# Antibody Fv variants against a Flavobacteriaceae HPt domain-containing protein

Target, an HPt domain-containing protein from Flavobacteriaceae: MEVPNTNYIKQLAGDDIAFEQQFITILKDEFPAEYKEYFEHVENDSYKETALIVHKIKHKFNILGLEESYHLAQAYEADLLLKKTVKAPEFKAVLDMVGDYIEKM

Starting Fv, numbered sequentially along each chain: VH: QVQLQQSGAELVRPGTSVKVSCKASGYDFEDYNMEWIKQRPGQGLEWIGVIVPYFGLTNYNEKFRVKATLTADKSSSTAYMQLSSLTSDDSAVYFCARIEDGYWGQGTLVTVSA VL: DIVMTQAAPSVPVTPGESVSISCRSSKSLDYRSREYLLFWFLQRPGQSPQVLIYRASERHSGVPDRFSGSGSGTAFTLRISRVEAEDVGVYYCMQMLQKPRTFGSGTRLEIK

This is the structural model for those sequences.
């Protein structure tokens, strides 16, 4: 089972702690608002806006080493443009896991 | 199919600057980092640095921190490398690449001549 | 910086024979329990490098099975069995464990 990690970030940063902290700071600054925005769009049945926020969020999955979740988000983004939401429960599970991880970073 | 298309060869004078472009296609530009590599004849390969387009973050080989500036334009899916204060030591072929994934541009020859 | 050493600058080979190319690092490339961030590239004349092996032993998509990578810690080997004329070029190892990413000086494969 895939879990979030900082291996990708550390690979890019090497021993550059300041660069690594820039990633972490951006994740902590941006993700909570993106999480909230996602659910606002879902509640409003705003499929296009939901797809746009899923597009932004999936990049954070990639940065956190979540390759399978990134592909889930890609497929979900495409589904949303066709007004399909079958992947929404799986996507929410990933969001909650990522949110907990980022908070504890 | 993933493709990295670099700008053409440059013949430039010492003390000037040059900007090399790398246009990406076949994938979502923001999803992957872009790296730049220098190759001088007989000198092998040197890593210059990386840009993460989604975050606009850059990290450099310290040897190139002053020499090179990496940028990206998300709207055109294009990465750029600017080399400043050119000297003959900067004459080389420069590659953009997604190194780990095996996608390399075709290379851009930069020649710095007096 | 992690220094990558390829002791042989060139290796002549007769077509159909096998060859091994060595690479040593100044520091262990162990990333996560036997996961080594060591890569092998081939640069043919006039071309950009192409990846052959990632993570010491995993062939990149489309690379023939006559190419294999092995090794651990600080010592790695690229083996090419049944060498063909198209294998001519310079082989580089590269580490991705630590910034800056560094390459070996290259080993030229030459057909006798």
């Amino acid at each position: 089972m895939e879990v979030p990690n900082t291996n990708y970030i550390k690979q890019l940063a090497g021993d550059d702690i300041a660069f690594e902290q820039q990633f972490i700071t951006i994740l902590k600054d941006e993700f909570p608002a993106e999480y909230k925005e996602y659910f606002e769009h879902v509640e409003n049945d705003s499929y296009k806006e939901t797809a746009l926020i899923v597009h932004k969020i999936k990049h954070k999955f990639n940065i956190l080493g979540l390759e399978e979740s990134y592909h889930l988000a890609q497929a979900y983004e495409a589904d949303l443009l066709l007004k399909k939401t079958v992947k929404a429960p799986e996507f929410k599970a990933v969001l909650d896991m990522v949110g907990d991880y980022i908070e504890k970073m | 199919q993933v493709q990295l298309q670099q700008s053409g060869a440059e013949l430039v004078r010492p003390g000037t600057s040059v900007k090399v472009s790398c246009k990406a296609s076949g994938y979502d530009f923001e999803d992957y980092n872009m790296e730049w590599i220098k190759q001088r004849p007989g000198q092998g390969l040197e890593w210059i640095g990386v840009i993460v387009p989604y975050f606009g973050l850059t990290n450099y080989n310290e040897k190139f921190r002053v020499k090179a500036t990496l940028t990206a334009d998300k709207s055109s899916s294009t990465a750029y490398m600017q080399l400043s204060s050119l000297t003959s030591d900067d004459s080389a072929v420069y590659f953009c690449a997604r190194i780990e994934d095996g996608y390399w541009g075709q290379g851009t020859l930069v020649t710095v001549s007096a | 910086d992690i220094v990558m050493t390829q002791a042989a600058p060139s290796v002549p080979v007769t077509p159909g024979e096998s060859v091994s190319i060595s690479c040593r690092s100044s520091k262990s490339l162990d990333y996560r329990s036997r996961e080594y961030l060591l890569f092998w590239f081939l640069q043919r004349p006039g071309q950009s490098p192409q990846v052959l092996i990632y993570r010491a032993s995993e062939r990149h998509s489309g690379v023939p099975d006559r190419f294999s990578g092995s090794g651990s810690g600080t010592a790695f080997t690229l083996r090419i069995s049944r060498v063909e004329a198209e294998d001519v070029g310079v082989y580089y190892c590269m580490q991705m464990l630590q910034k800056p990413r560094t390459f070996g000086s290259g080993t030229r494969l030459e057909i006798k």

All structures and binding outcomes described here were computed, and none was measured.

## Step 1: VH D28I/D31N/Y54F

In the starting design, VH D28 formed a salt bridge with target K58, and VH D31 hydrogen-bonded to target H59, N62 and Y70. VH Y54 lay against target K56 and H59, with hydrogen bonds to K60 and the K56 backbone.

The triple mutant underperformed in silico and could not be placed reliably on the target. Removing two carboxylates and a hydroxyl beside a lysine-rich helix may have cost too much polar complementarity.

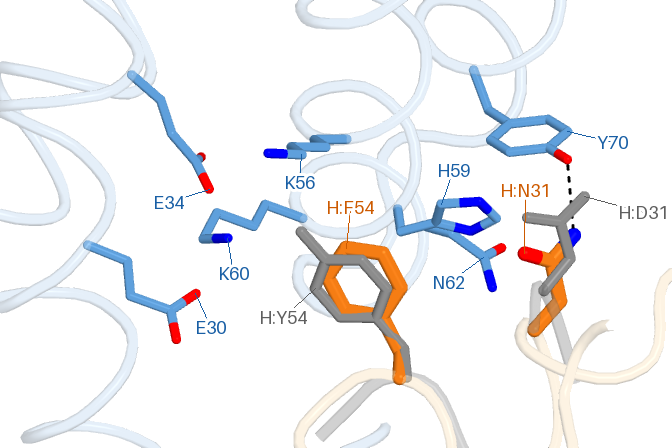
VH D31N/Y54F near target K56, H59, K60 and Y70, with old side chains in gray, new ones in orange and target residues in blue. Only one of the repeated predictions is pictured each time, with dashes for its possible hydrogen bonds; some don't hold up in repeat predictions, and the text doesn't count them.

## Step 2: VH L57I

VH L57, in CDR-H2, rested on target F19, Q22, F23 and I26. Replacing it with isoleucine left predicted affinity essentially unchanged, and the starting design was retained. VH I57 kept these contacts except F23, suggesting that this largely hydrophobic surface accepts either branching pattern.

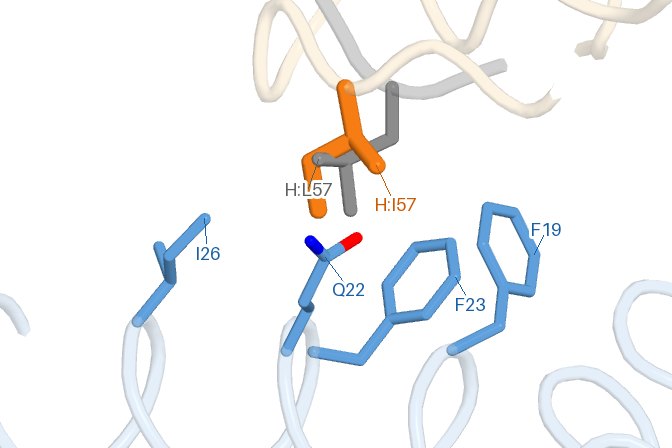
VH L57I beside target F19, Q22, F23 and I26.

## Step 3: VH L57V and VL M96G

VH L57 was shortened to valine, and VL M96, which only grazed target Q11 from CDR-L3, became glycine. The calculation had no clear preference, so neither mutation was kept.

VH V57 still reached target F19, Q22 and F23, and VL G96 remained marginal. VH Y54 lost its hydrogen bonds to target K56 and K60, which hints that they mattered little.

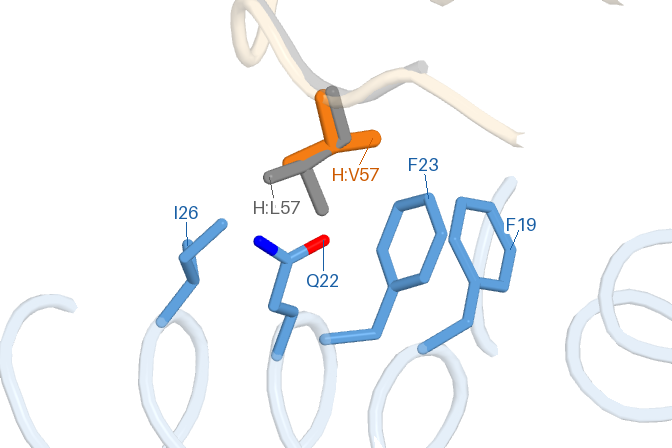
VH L57V with target F19, Q22, F23 and I26.

## Step 4: VH L57Y/N59Y/E100R and VL M96T

VH L57 and N59 shared target F19, and VH N59 also hydrogen-bonded to the target L12 backbone. VH E100, in CDR-H3, bonded to target Q11, which VL M96 brushed.

Predicted affinity fell sharply, and no dependable binding mode emerged. Two tyrosines may have crowded the surface around target F19, although the charge reversal at VH 100 could also have been responsible.

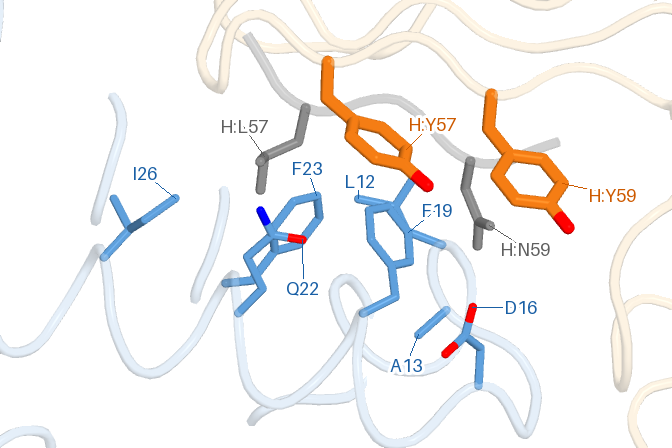
VH L57Y/N59Y near target L12, A13, F19 and F23.

## Step 5: VH F55Y/L57I/T58A/E100D

VH F55 sat on target F23, I26, L27 and I63, next to the patch covered by VH L57. VH T58 had slight contact with target F19, and VH E100 bonded to target Q11.

This combination was strongly favored by the calculation and became the best design so far. VH Y55 packed on target I26 and I63 and hydrogen-bonded to K60, while VH Y54 lost its bonds to target K56 and K60. VH I57 covered target F19 and F23, VH A58 stayed peripheral, and VH D100 had no lasting contact. Tyrosine plausibly suits a hydrophobic patch with a polar rim, but its contribution was not isolated.

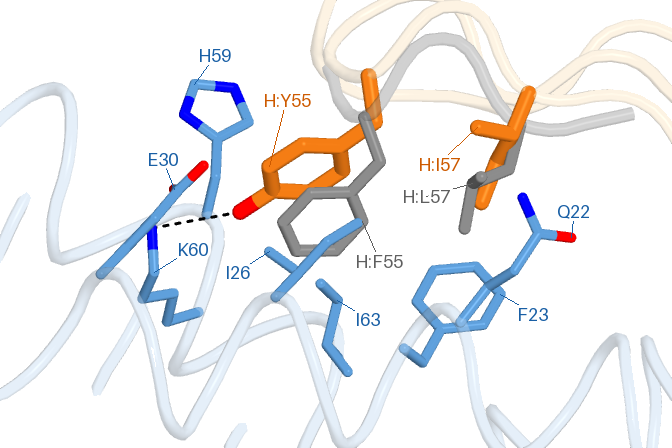
VH F55Y/L57I among target F23, I26, K60 and I63.

## Step 6: VH D31L/N33V/Y54L and VL R32K

In the new best design, VH D31 hydrogen-bonded to target H59 and Y70, VH N33 bonded to target Y8 and touched L12, and VH Y54 leaned on target H59. VL R32 was just within reach of target N7.

The variant underperformed badly in silico, and its placement was uncertain. The aliphatic VH replacements offered no side-chain hydrogen bonds and no ring against target H59, a likelier explanation than the conservative VL change.

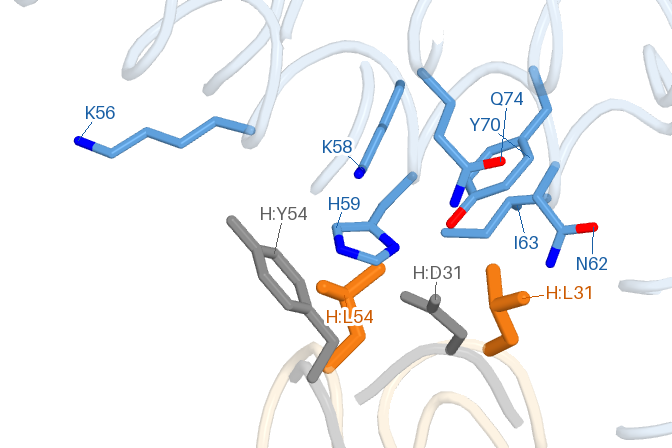
VH D31L/Y54L near target H59, N62, I63 and Y70.

## Step 7: VH N33F/Y54W/Y55Q

These mutations replaced the VH N33 hydrogen bond to target Y8, the VH Y54 ring against target H59, and the VH Y55 contacts with target I26, K60 and I63. A large fall in predicted affinity followed.

The modelled interface was nevertheless extensive. VH F33 packed on target Y8, L12 and F23. VH W54 spread over the F23/I26/L27/I63 patch and bonded to target E30 and H59, while VH Q55 touched target I26 and also bonded to E30. Elsewhere, salt bridges to target K58 appeared, and hydrogen bonds to H55 and the L12 backbone vanished. The added bulk may have forced a less suitable arrangement.

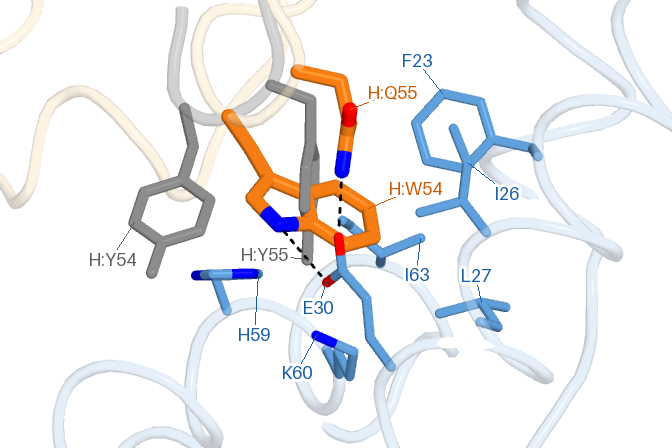
VH Y54W/Y55Q with target F23, I26, E30, H59 and I63.

## Step 8: VH D28N/N33I and VL R32T/K99W

VH D28 and VL R32 lay at the margins, near target Q74 and N7 respectively. VH N33 bonded to target Y8, and VL K99 formed a salt bridge with target D16.

The calculation strongly disfavored this set and gave no trustworthy complex. Possible causes include the loss of the VH N33 amide and poor accommodation of tryptophan beside the target loop carrying D16.

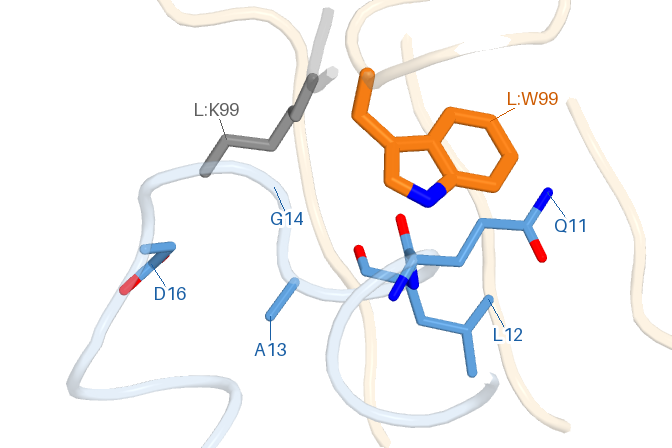
VL K99W near target Q11, L12, G14 and D16.

## Step 9: VL K99A

Alanine replaced VL K99, the CDR-L3 partner of target D16. Predicted affinity rose, and the mutation was carried forward.

VL A99 formed a backbone-to-backbone hydrogen bond with target Q11, and the VH framework residue R65 took over the salt bridge to target D16. VH N59 gained a bond to the target A13 backbone, and VH I57 reached target Q22. A small side chain probably allowed a closer approach while leaving D16 paired.

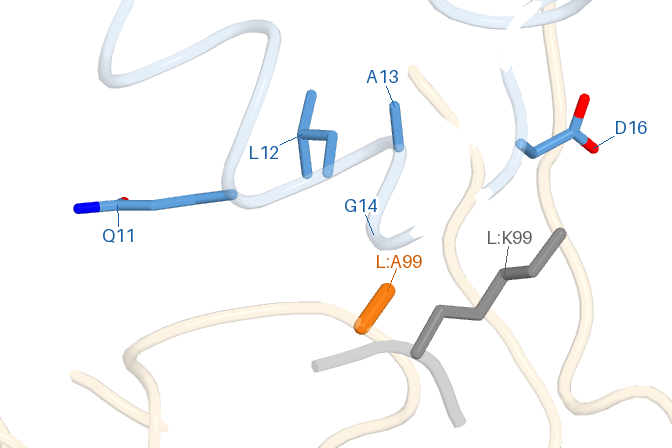
VL K99A beside target Q11, L12, A13 and D16.

## Step 10: VL L97V/R101F

VL L97 skimmed target Q11, whereas VL R101 had no consistent target contact. The double mutant outperformed the best design so far in silico and replaced it.

VL F101 packed on target Q11 and L12, and VL M96 gained a backbone hydrogen bond to Q11, while VL V97 stayed marginal. Contacts from VH V50 to target L12 and from VL Y31 to target N7 were lost. Exchanging an unengaged charge for a ring beside leucine is the likelier source of the gain, although neither mutation was tested alone.

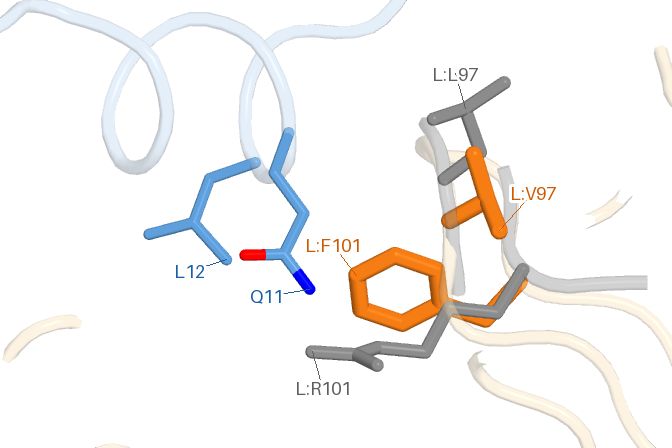
VL L97V/R101F with target Q11 and L12.

## Step 11: VH G102Y and VL R32K/Q98K

Neither VH G102 nor VL R32 engaged the target steadily, and VL Q98 lightly touched target Q11, G14 and D15. Predicted affinity held level, and the mutations were dropped.

VL K98 packed on target G14 and formed a salt bridge with D15, while the other new residues stayed out of contact. An exposed ion pair may barely repay the cost of displacing water.

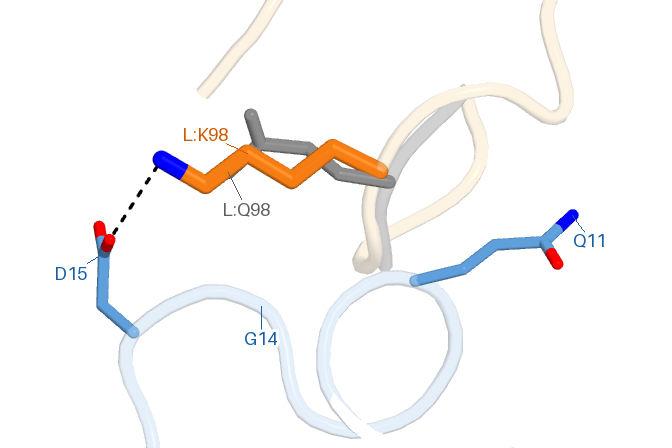
VL Q98K near target Q11, G14 and D15.

## Step 12: VL Y31F/M96P/F101L

All three original residues engaged target Q11: VL Y31 by packing, VL M96 by a backbone hydrogen bond, and VL F101 by packing that extended to L12. The variant was disfavored by the calculation.

VL F31 kept only a glancing contact, VL P96 and L101 disengaged, and VL A99 no longer packed on target L12. Proline may have distorted CDR-L3, and leucine may have been too small to replace the ring.

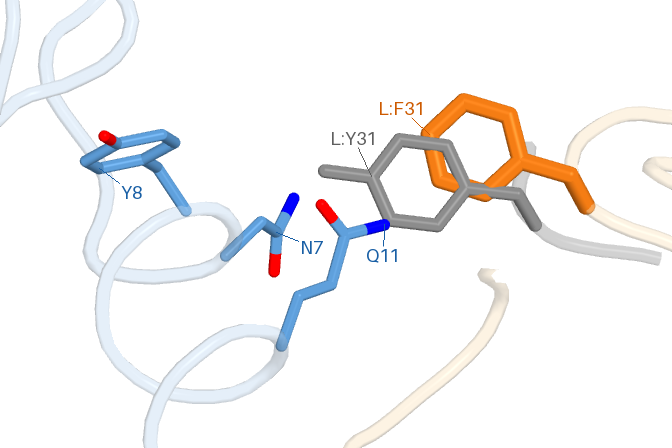
VL Y31F near target N7, Y8 and Q11.

## Step 13: VH P53V and VL R32K/R34G

VH P53 in CDR-H2 and VL R32 and R34 in CDR-L1 all lacked stable contact with the target. Predicted affinity rose with these mutations, giving a new best design.

The replacements made no steady contacts either, although VH Y55 gained packing on target F23. Removing the proline may have let CDR-H2 settle differently, but direct contacts do not explain the improvement.

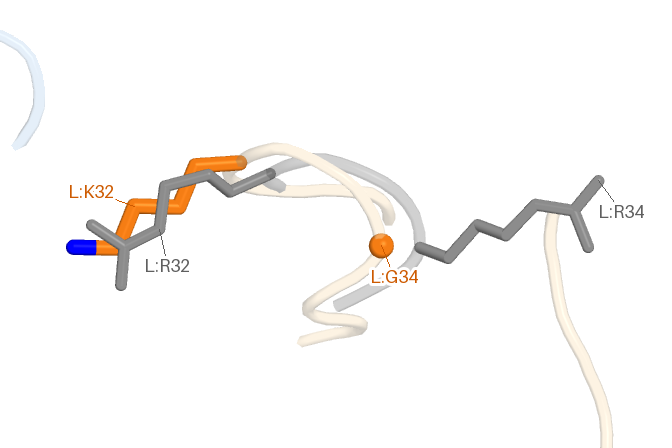
VL R32K/R34G, with no target residue close enough to be drawn.

## Step 14: VH E30S/V52W

VH E30 hydrogen-bonded to target H55, and VH V52 packed on target F23. The pair performed about as well in silico as the best design so far and was not adopted.

VH W52 reached target Y8, I9, L12, F23, N62 and I63, whereas VH S30 only brushed target H55 and H59. The wider packing may have offset the lost hydrogen bond, or both changes may have been neutral.

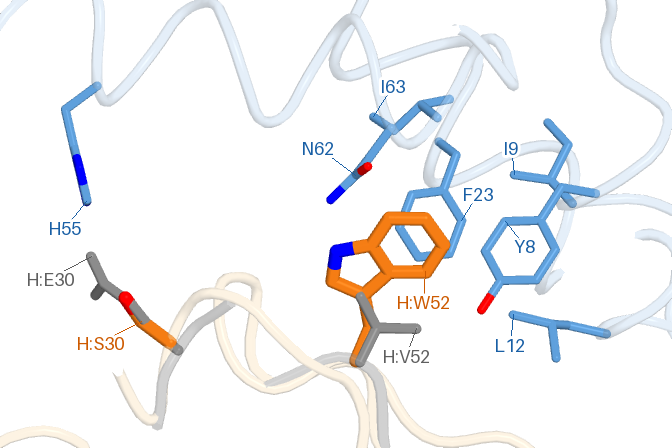
VH E30S/V52W with target Y8, L12, F23, H55 and I63.

## Step 15: VH N33D/Y54S and VL Y31L

VH N33 bonded to target Y8, and VH Y54 rested on target H59. VL Y31 now packed on target N7 and Q11 and hydrogen-bonded to Q11. With all three replaced, predicted affinity fell steeply.

VH D33 preserved the bond to target Y8, but VH S54 only grazed target I63 and VL L31 lost contact. The VH E30 bond to target H55 also disappeared, although VH Y55 and I57 gained some packing. Losing the ring against target H59, or placing a charge near L12, may have been costly.

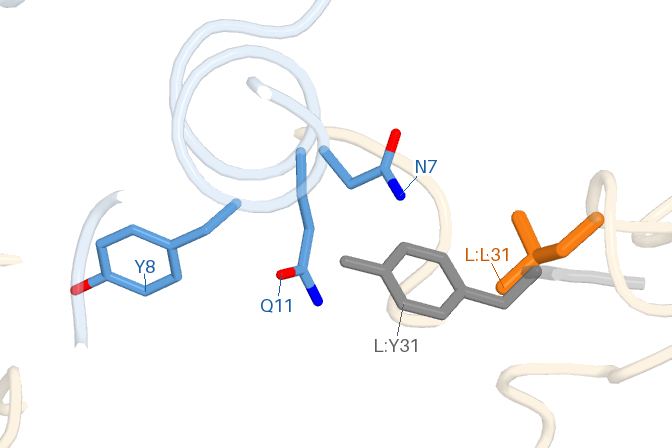
VL Y31L beside target N7, Y8 and Q11.

## Step 16: VL Y31L

VL Y31, with its contacts to target N7 and Q11, was next replaced on its own. Predicted affinity scarcely moved, and tyrosine was retained. VL L31 again made no steady contact, so these interactions appeared dispensable, and the fall in step 15 pointed to VH N33D, VH Y54S or both.

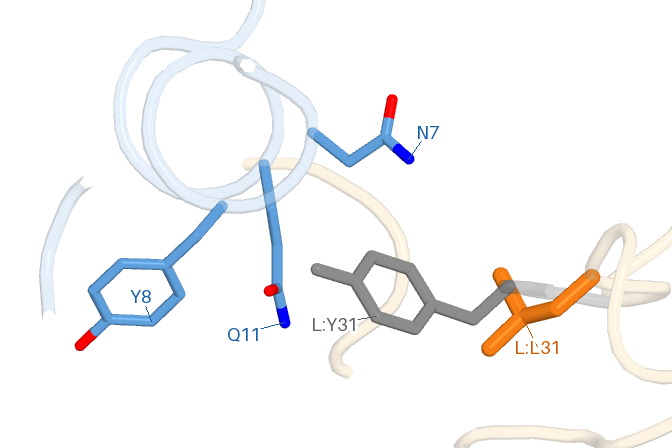
The single mutation VL Y31L near target N7, Y8 and Q11.

## Step 17: VH N59G

VH N59 hydrogen-bonded to the backbone of target L12 and A13 and packed on F19. The calculation was indifferent to glycine here, and the best design so far stood. VH G59 kept only slight contact with target F19, suggesting that the amide's bonds added little net stability, perhaps because water could replace them.

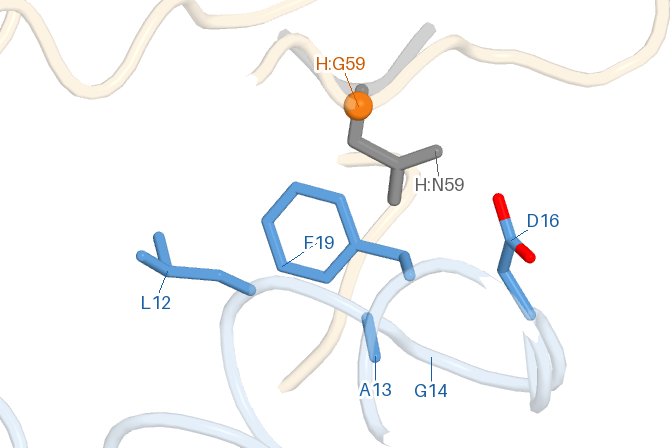
VH N59G near target L12, A13 and F19.

## Step 18: VH D28L/D31R and VL L37H/A99G

VH D28 had no regular target partner, while VH D31 bonded to target H59 and Y70. VL L37 grazed target Q11, and VL A99 bonded to the Q11 backbone and packed on L12. This variant underperformed in silico and was set aside.

VH R31 touched target Y70 but made neither hydrogen bond. VL G99 kept the backbone bond without the L12 packing, and VL Y31 lost its bond to target Q11. VH L28 and VL H37 remained peripheral. Charge reversal near target K58 and H59 is a plausible cause, as is loss of the alanine methyl.

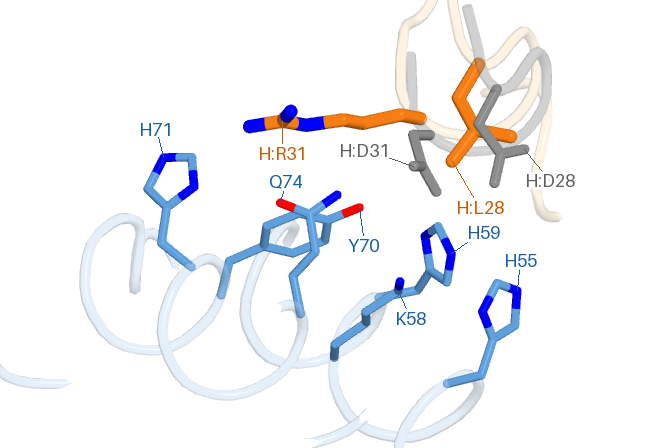
VH D28L/D31R near target K58, H59, Y70 and Q74.

## Final design

The best design overall came from step 13 and carried VH P53V/F55Y/L57I/T58A/E100D and VL R32K/R34G/L97V/K99A/R101F. Its predicted affinity was far above that of the starting design, and its interface was modelled with confidence.

Final sequence: VH: QVQLQQSGAELVRPGTSVKVSCKASGYDFEDYNMEWIKQRPGQGLEWIGVIVVYYGIANYNEKFRVKATLTADKSSSTAYMQLSSLTSDDSAVYFCARIDDGYWGQGTLVTVSA VL: DIVMTQAAPSVPVTPGESVSISCRSSKSLDYKSGEYLLFWFLQRPGQSPQVLIYRASERHSGVPDRFSGSGSGTAFTLRISRVEAEDVGVYYCMQMVQAPFTFGSGTRLEIK

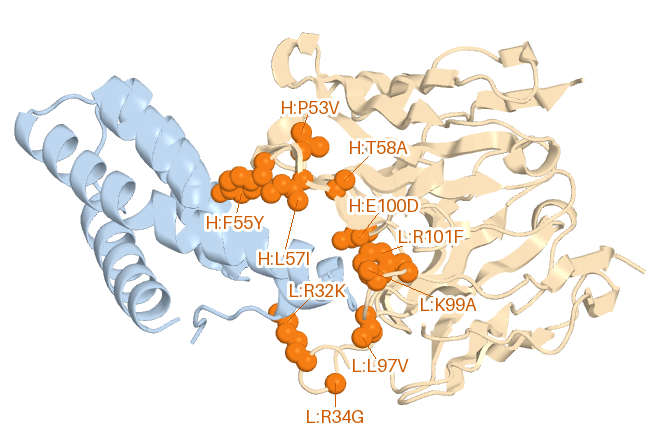
The final complex, with the target in pale blue, the binder in pale orange and side chains that differ from the start as orange spheres.

## What the predictions favor against this target

On the hydrophobic face formed by target F19, F23, I26 and I63, the predictions favor tyrosine at VH 55 and a branched aliphatic residue at VH 57. Around target Q11 and L12, they favor alanine at VL 99 and phenylalanine at VL 101, with CDR-L3 making backbone hydrogen bonds and VH R65 pairing with target D16.

They also favor keeping VH D31 against target H59 and Y70, VH N33 against target Y8, and VH Y54 against target H59. Every variant that altered one of these underperformed in silico, though always alongside other mutations. With the same caveat, the calculation argues against tyrosines at both VH 57 and 59, tryptophan at VL 99 and proline at VL 96.

The side-chain contacts of VL Y31 and VH N59 each appeared expendable, and neither a salt bridge to target D15 nor broader packing from VH 52 brought a net predicted gain in the combinations tried.